Interviewer: The target is a fibronectin type-III domain from the Drosophila melanogaster insulin-like receptor.

Its sequence is: LKVDLEHANNTESPVRVRWTPPVDPNGEIVTYEVAYKLQKPDQVEEKKCIPAADFNQTAGYLIKLNEGLYSFRVRANSIAGYGDFTEVEHIKVEPP

The starting binder is an antibody Fv: VH: QVQLVQSGAEVKKPGASVKVSCKAFGYTDDYYNIHWVRQAPGQGLEWVGWIDFFTGLTRYAQKFQGRVTMTRDTSISTAYMELSRLRSDDTAVYYCARIEQGSGGSLKIYWGQGTMVTVSS VL: DIQMTQSPSSVSASVGDRVTIACQASQSINKYLNWYQQRPGKAPQLLIYKASNLASGVPSRFSGSGSGTDFTLTINSLQPEDFATYYCQQLYNVPLTFGGGTKLEIK

What is the site like?

Designer: It spans two loops, around Asn26 to Glu28 and Ile79 to Asp84, and strands carrying Val30, Glu33, Lys47, Cys49, Arg75 and Asn77. All structures and binding outcomes here are computed, not measured. Binder residues are marked HC or LC for heavy or light chain, unmarked residues are the target's, and numbering is sequential along each chain.

Interviewer: Does the HC Q101R candidate hold the target more tightly than the starting design?

Designer: Seemingly not; its predicted grip stays similar. In the third heavy-chain binding loop, CDR-H3, HC Gln101 only grazes Tyr82 and Gly83. The longer arginine rests against both and against Gly81, but that extra contact brings no clear benefit. The starting design remains the current lead.

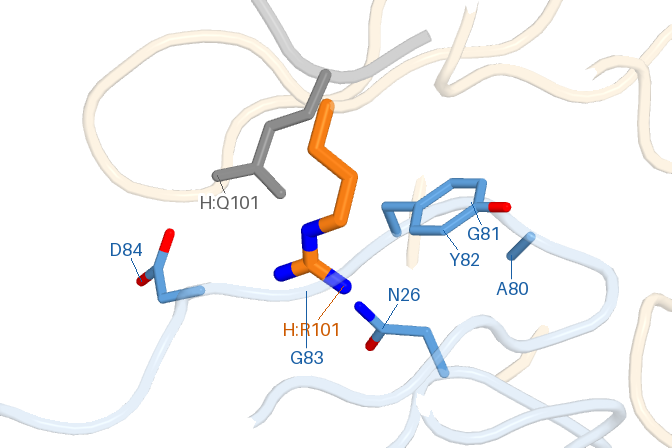
HC Q101R, with the old side chain gray, the new one orange, and target residues including Gly81, Tyr82 and Gly83 blue. Here and below, any dashes link polar atoms that lie close in one sampled model; the discussion ignores those that don't recur across predictions.

Interviewer: I'm curious whether LC V94I leaves the target more firmly bound.

Designer: Yes, more firmly, by prediction, so it is carried forward. This CDR-L3 valine hardly reaches Glu28 and Ile79. Isoleucine nestles against both, and its backbone hydrogen-bonds to Glu28. One extra carbon probably fills the space better, although HC Phe54 loses its contact with Cys49.

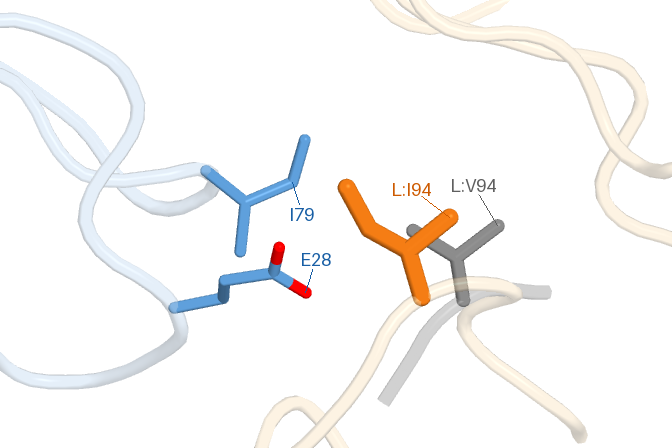
LC V94I beside target Glu28 and Ile79.

Interviewer: Is a candidate combining HC R59Y with LC Y92L, I94L and L96F better, worse or the same as the current lead?

Designer: Far worse, as modelled. In the lead, LC Ile94 and LC Leu96 lie against Ile79, while HC Arg59 skims Val30 and LC Tyr92 skims Glu28. The candidate cannot be placed reliably, so its contacts are unknown. Reshaping the hydrophobic surface around Ile79 may hurt, but no single replacement can be blamed.

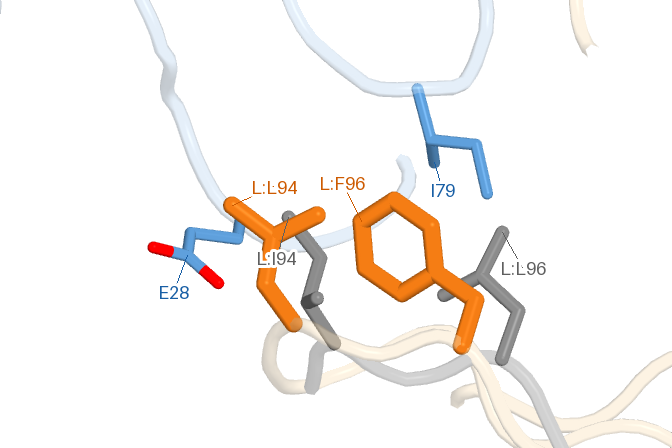
LC I94L and L96F with target Glu28 and Ile79.

Interviewer: Do HC N33F and F54L, together with LC Y32K and L91V, make a stronger binder?

Designer: No, a weaker one is predicted. HC Asn33, in CDR-H1, hydrogen-bonds to Asn77 and the Ser78 backbone, which a phenylalanine side chain cannot do. LC Tyr32 leans on Pro25 and Asn26, while HC Phe54 and LC Leu91 make only glancing contacts. Losing the hydrogen bonds is a plausible cause, but the changes come together and yield no trustworthy bound structure.

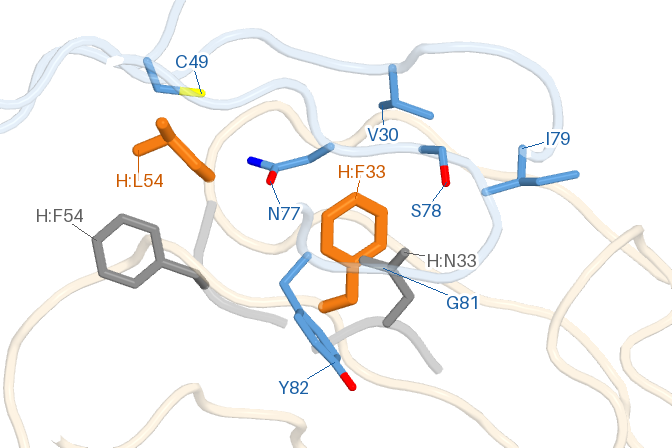
HC N33F and F54L with target Cys49, Asn77, Ser78 and Tyr82.

Interviewer: Should LC N93K count as a gain-of-binding replacement?

Designer: Yes, it gains predicted binding and joins the lead. Asparagine and lysine both merely brush Glu28 from CDR-L3, so the contacts don't explain it. Longer-range attraction between the positive lysine and that glutamate is one possibility.

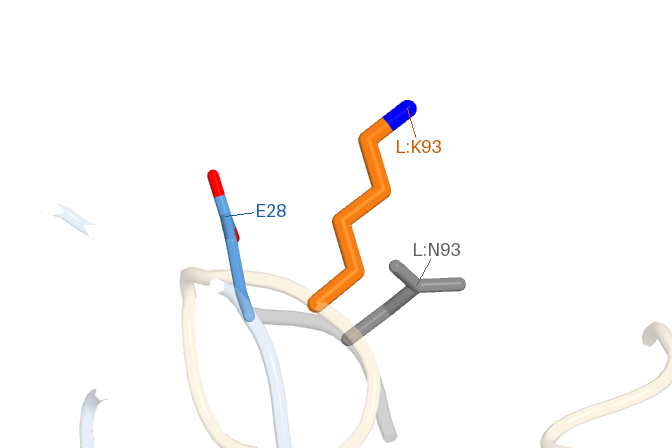
LC N93K near target Glu28.

Interviewer: Does HC N33T tighten the hold?

Designer: Seemingly not; the modelled grip loosens. Threonine trades asparagine's hydrogen bonds to Asn77 and the Ser78 backbone for a bond to the Ile79 backbone. It is still polar, but its shorter, branched side chain probably cannot reach the same partners. The asparagine stays.

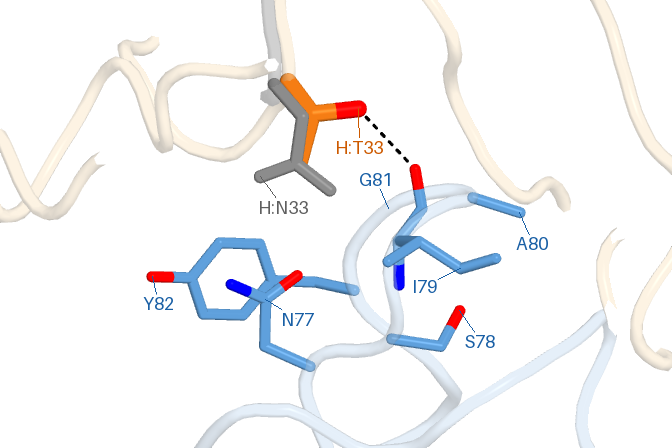
HC N33T beside target Asn77, Ser78 and Ile79.

Interviewer: Does LC K50E leave the target bound more firmly than the current lead does?

Designer: No, less firmly, in the prediction. This CDR-L2 lysine forms a salt bridge with Asp24 and lies against Asn26. Glutamate loses the bridge, scarcely meets Asn26, and may be repelled by Asp24. Hydrogen bonds also disappear from HC His35 to Ile79, HC Gly105 to Asn26, and LC Leu91 to Glu28.

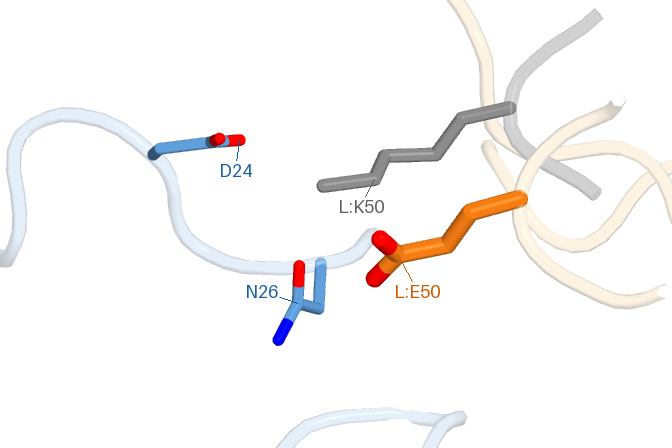
LC K50E with target Asp24 and Asn26.

Interviewer: Is LC Y32H better, worse or the same for binding?

Designer: About the same, as computed, so the lead is unchanged. The CDR-L1 tyrosine hydrogen-bonds to Asp24 and covers Asn26 and Gly27. Histidine sits against Pro25 and Gly27 and bonds to the Gly27 backbone. Elsewhere, LC Leu91 gains contact with Ala80, while LC Lys31 loses its salt bridge to Asp24. The exchanges appear to cancel.

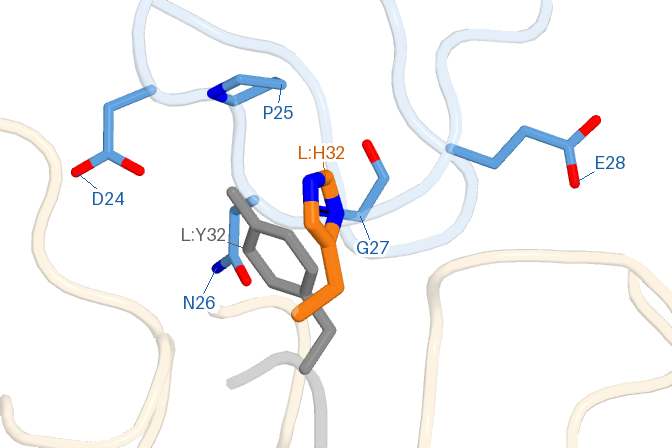
LC Y32H along the target loop from Asp24 to Glu28.

Interviewer: Is the candidate with HC N33D, T55E and R59W plus LC Y92N a stronger binder?

Designer: No, it is expected to be far weaker. In the lead, HC Asn33 bonds to Asn77 and Ser78, HC Thr55 in CDR-H2 meets Cys49, and the other two positions touch lightly. No dependable arrangement emerges for the candidate. Burying new acids against uncharged partners could be costly, though their effect cannot be separated from the rest.

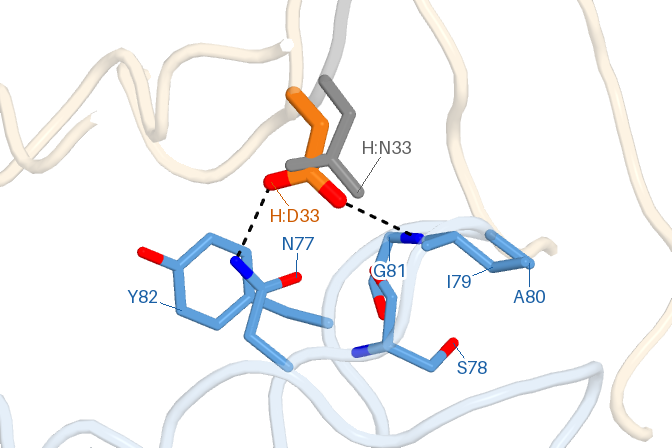
HC N33D with target Asn77, Ser78 and Ile79.

Interviewer: Does going back with LC I94V gain binding?

Designer: No, it loses predicted binding. Valine keeps the backbone hydrogen bond to Glu28 but gives up the close fit against Glu28 and Ile79. That suggests isoleucine's advantage lies in side-chain packing, and the lead retains it.

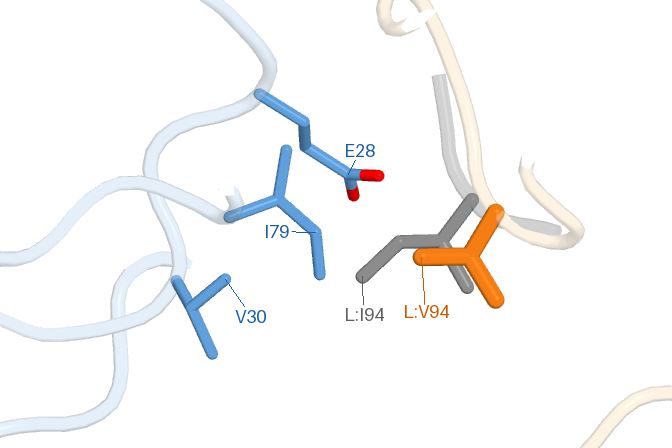
LC I94V near target Glu28, Val30 and Ile79.

Interviewer: Does the HC Y32D candidate hold on more tightly?

Designer: Seemingly not; its computed grip loosens. This CDR-H1 tyrosine only brushes Tyr82, and aspartate makes no lasting target contact. On the other chain, LC Tyr32 loses its packing against Gly27. Direct contacts explain little here; the heavy-chain ring may help support the binding loops.

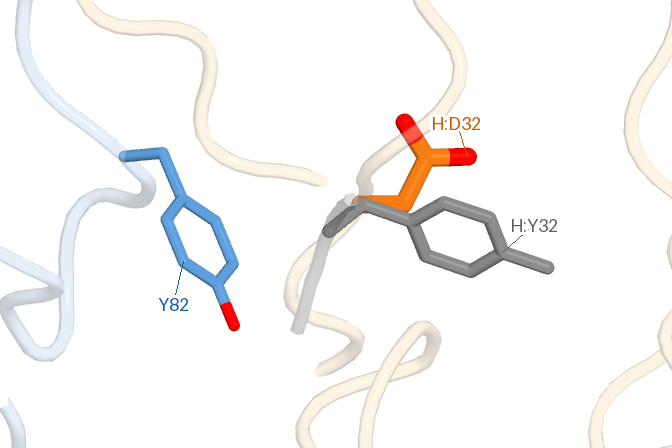
HC Y32D near target Tyr82.

Interviewer: I'm curious whether HC Q101R, made on the current lead, binds the target more firmly.

Designer: Yes, more firmly, the prediction says, and it is kept. Here glutamine touches and hydrogen-bonds to Asn26. Arginine bonds to the Pro25 backbone and lies against Asn26 and Gly81, spanning both target loops. That apparently outweighs lost contacts from HC Gly105 and LC Lys50 to Asn26, and from LC Leu91 to Glu28. The same replacement is neutral without LC V94I and N93K, so its value seems to depend on context.

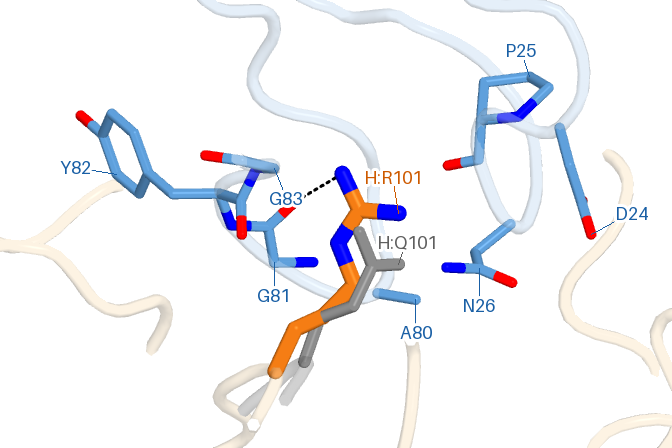
HC Q101R with target Pro25, Asn26 and Gly81.

Interviewer: Are HC H35S and R101L with LC Y92T and I94V better, worse or the same?

Designer: Far worse, by prediction. Serine loses HC His35's hydrogen bond to the Ile79 backbone. HC Leu101 meets Gly81 and Tyr82 but lets go of Pro25 and Asn26. Both light-chain positions lose backbone bonds to Glu28, and LC Val94 hardly reaches Ile79. New contacts from HC Trp50 to Ile79 and HC Phe54 to Cys49 apparently cannot compensate. Only the valine has also been assessed alone, so the others' shares are unclear.

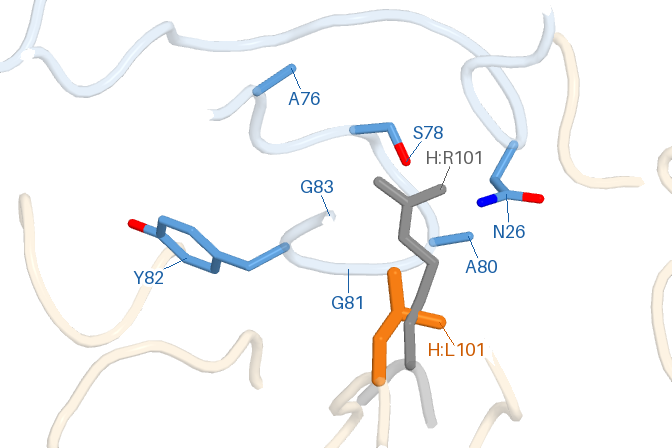
HC R101L with target Asn26, Gly81 and Tyr82.

Interviewer: Is the LC K93Y candidate a stronger binder?

Designer: No, it is modelled as weaker. Lysine grazes Glu28 and Ile79, and tyrosine grazes only Glu28. HC Arg101 even gains contact with Tyr82, and LC Lys50 with Asn26, so contacts don't account for the decline. Lysine outperforming both uncharged alternatives fits a benefit from positive charge.

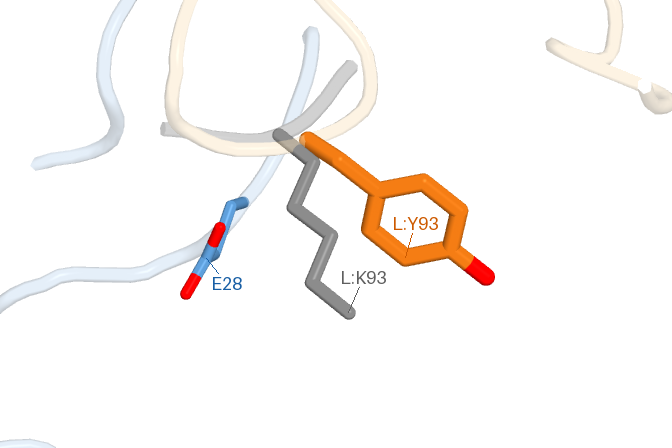
LC K93Y near target Glu28.

Interviewer: Should HC Y31D, T55S and L107I with LC Y32S be considered a gain-of-binding candidate?

Designer: Yes, it gains predicted binding and becomes the lead. In CDR-H1, HC Tyr31 hydrogen-bonds to Lys47 and rests against Lys47, Arg75 and Tyr82. Aspartate keeps the Tyr82 contact and forms salt bridges with both basic residues, despite the like charge of nearby Glu33. HC Asp30 also pairs with Arg75.

HC Ser55 preserves the Cys49 contact, while HC Ile107 touches Ala80 less than leucine does. LC Ser32 swaps tyrosine's packing and Asp24 bond for hydrogen bonds to Asn26 and the Gly27 backbone. HC His35 and HC Trp50 close against Ile79, though HC Asn33 loses its Ser78 bond and HC Asp52 its Asn77 bond and Tyr82 packing. Charge pairing is an attractive explanation, but the gain belongs to the whole set.

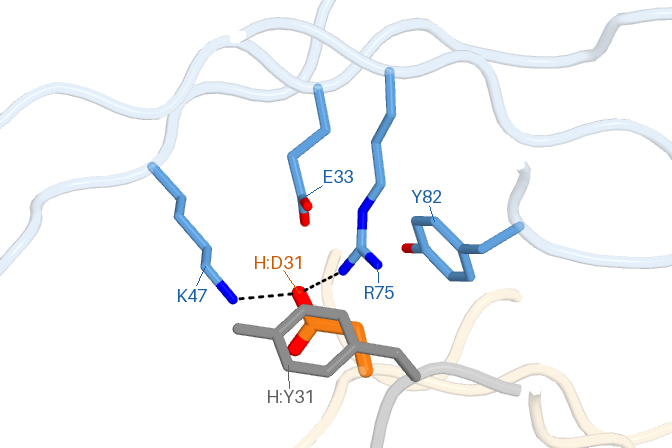
HC Y31D among target Glu33, Lys47, Arg75 and Tyr82.

Interviewer: Which design is best overall?

Designer: That one, carrying HC Y31D, T55S, Q101R and L107I with LC Y32S, N93K and V94I. It is predicted to bind far better than the start, with a confidently modelled interface.

Its sequence is: VH: QVQLVQSGAEVKKPGASVKVSCKAFGYTDDDYNIHWVRQAPGQGLEWVGWIDFFSGLTRYAQKFQGRVTMTRDTSISTAYMELSRLRSDDTAVYYCARIERGSGGSIKIYWGQGTMVTVSS VL: DIQMTQSPSSVSASVGDRVTIACQASQSINKSLNWYQQRPGKAPQLLIYKASNLASGVPSRFSGSGSGTDFTLTINSLQPEDFATYYCQQLYKIPLTFGGGTKLEIK

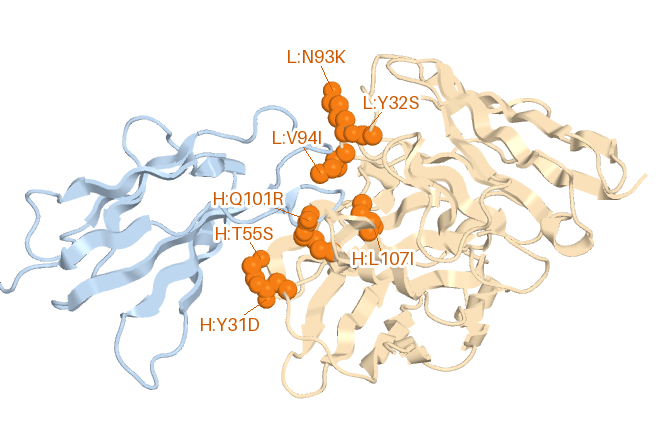
The final complex, with the target pale blue, the binder pale orange, and side chains that differ from the start as orange spheres.

Interviewer: What does this target want from a binder?

Designer: The predictions favor a snug, largely hydrophobic cradle for Ile79, built from HC His35, HC Trp47, HC Trp50, LC Leu96 and isoleucine at LC 94. Around it, they favor well-placed hydrogen bonds, from HC Asn33 to Asn77 and from the CDR-L3 backbone to Glu28. LC 32 seems to accept several side chains that can hydrogen-bond.

They also favor matching charges. The best design has acids at HC 30 and 31 facing the Lys47 and Arg75 patch, HC Arg59 pairing with Glu28, and lysine at LC 93. HC Arg101 ends up against Tyr82 and Gly83, with a salt bridge to Asp84.

They disfavor glutamate at LC 50, aspartate at HC 32, threonine at HC 33, tyrosine at LC 93 and valine at LC 94, as well as combinations that rebuild several contacts around Ile79 at once.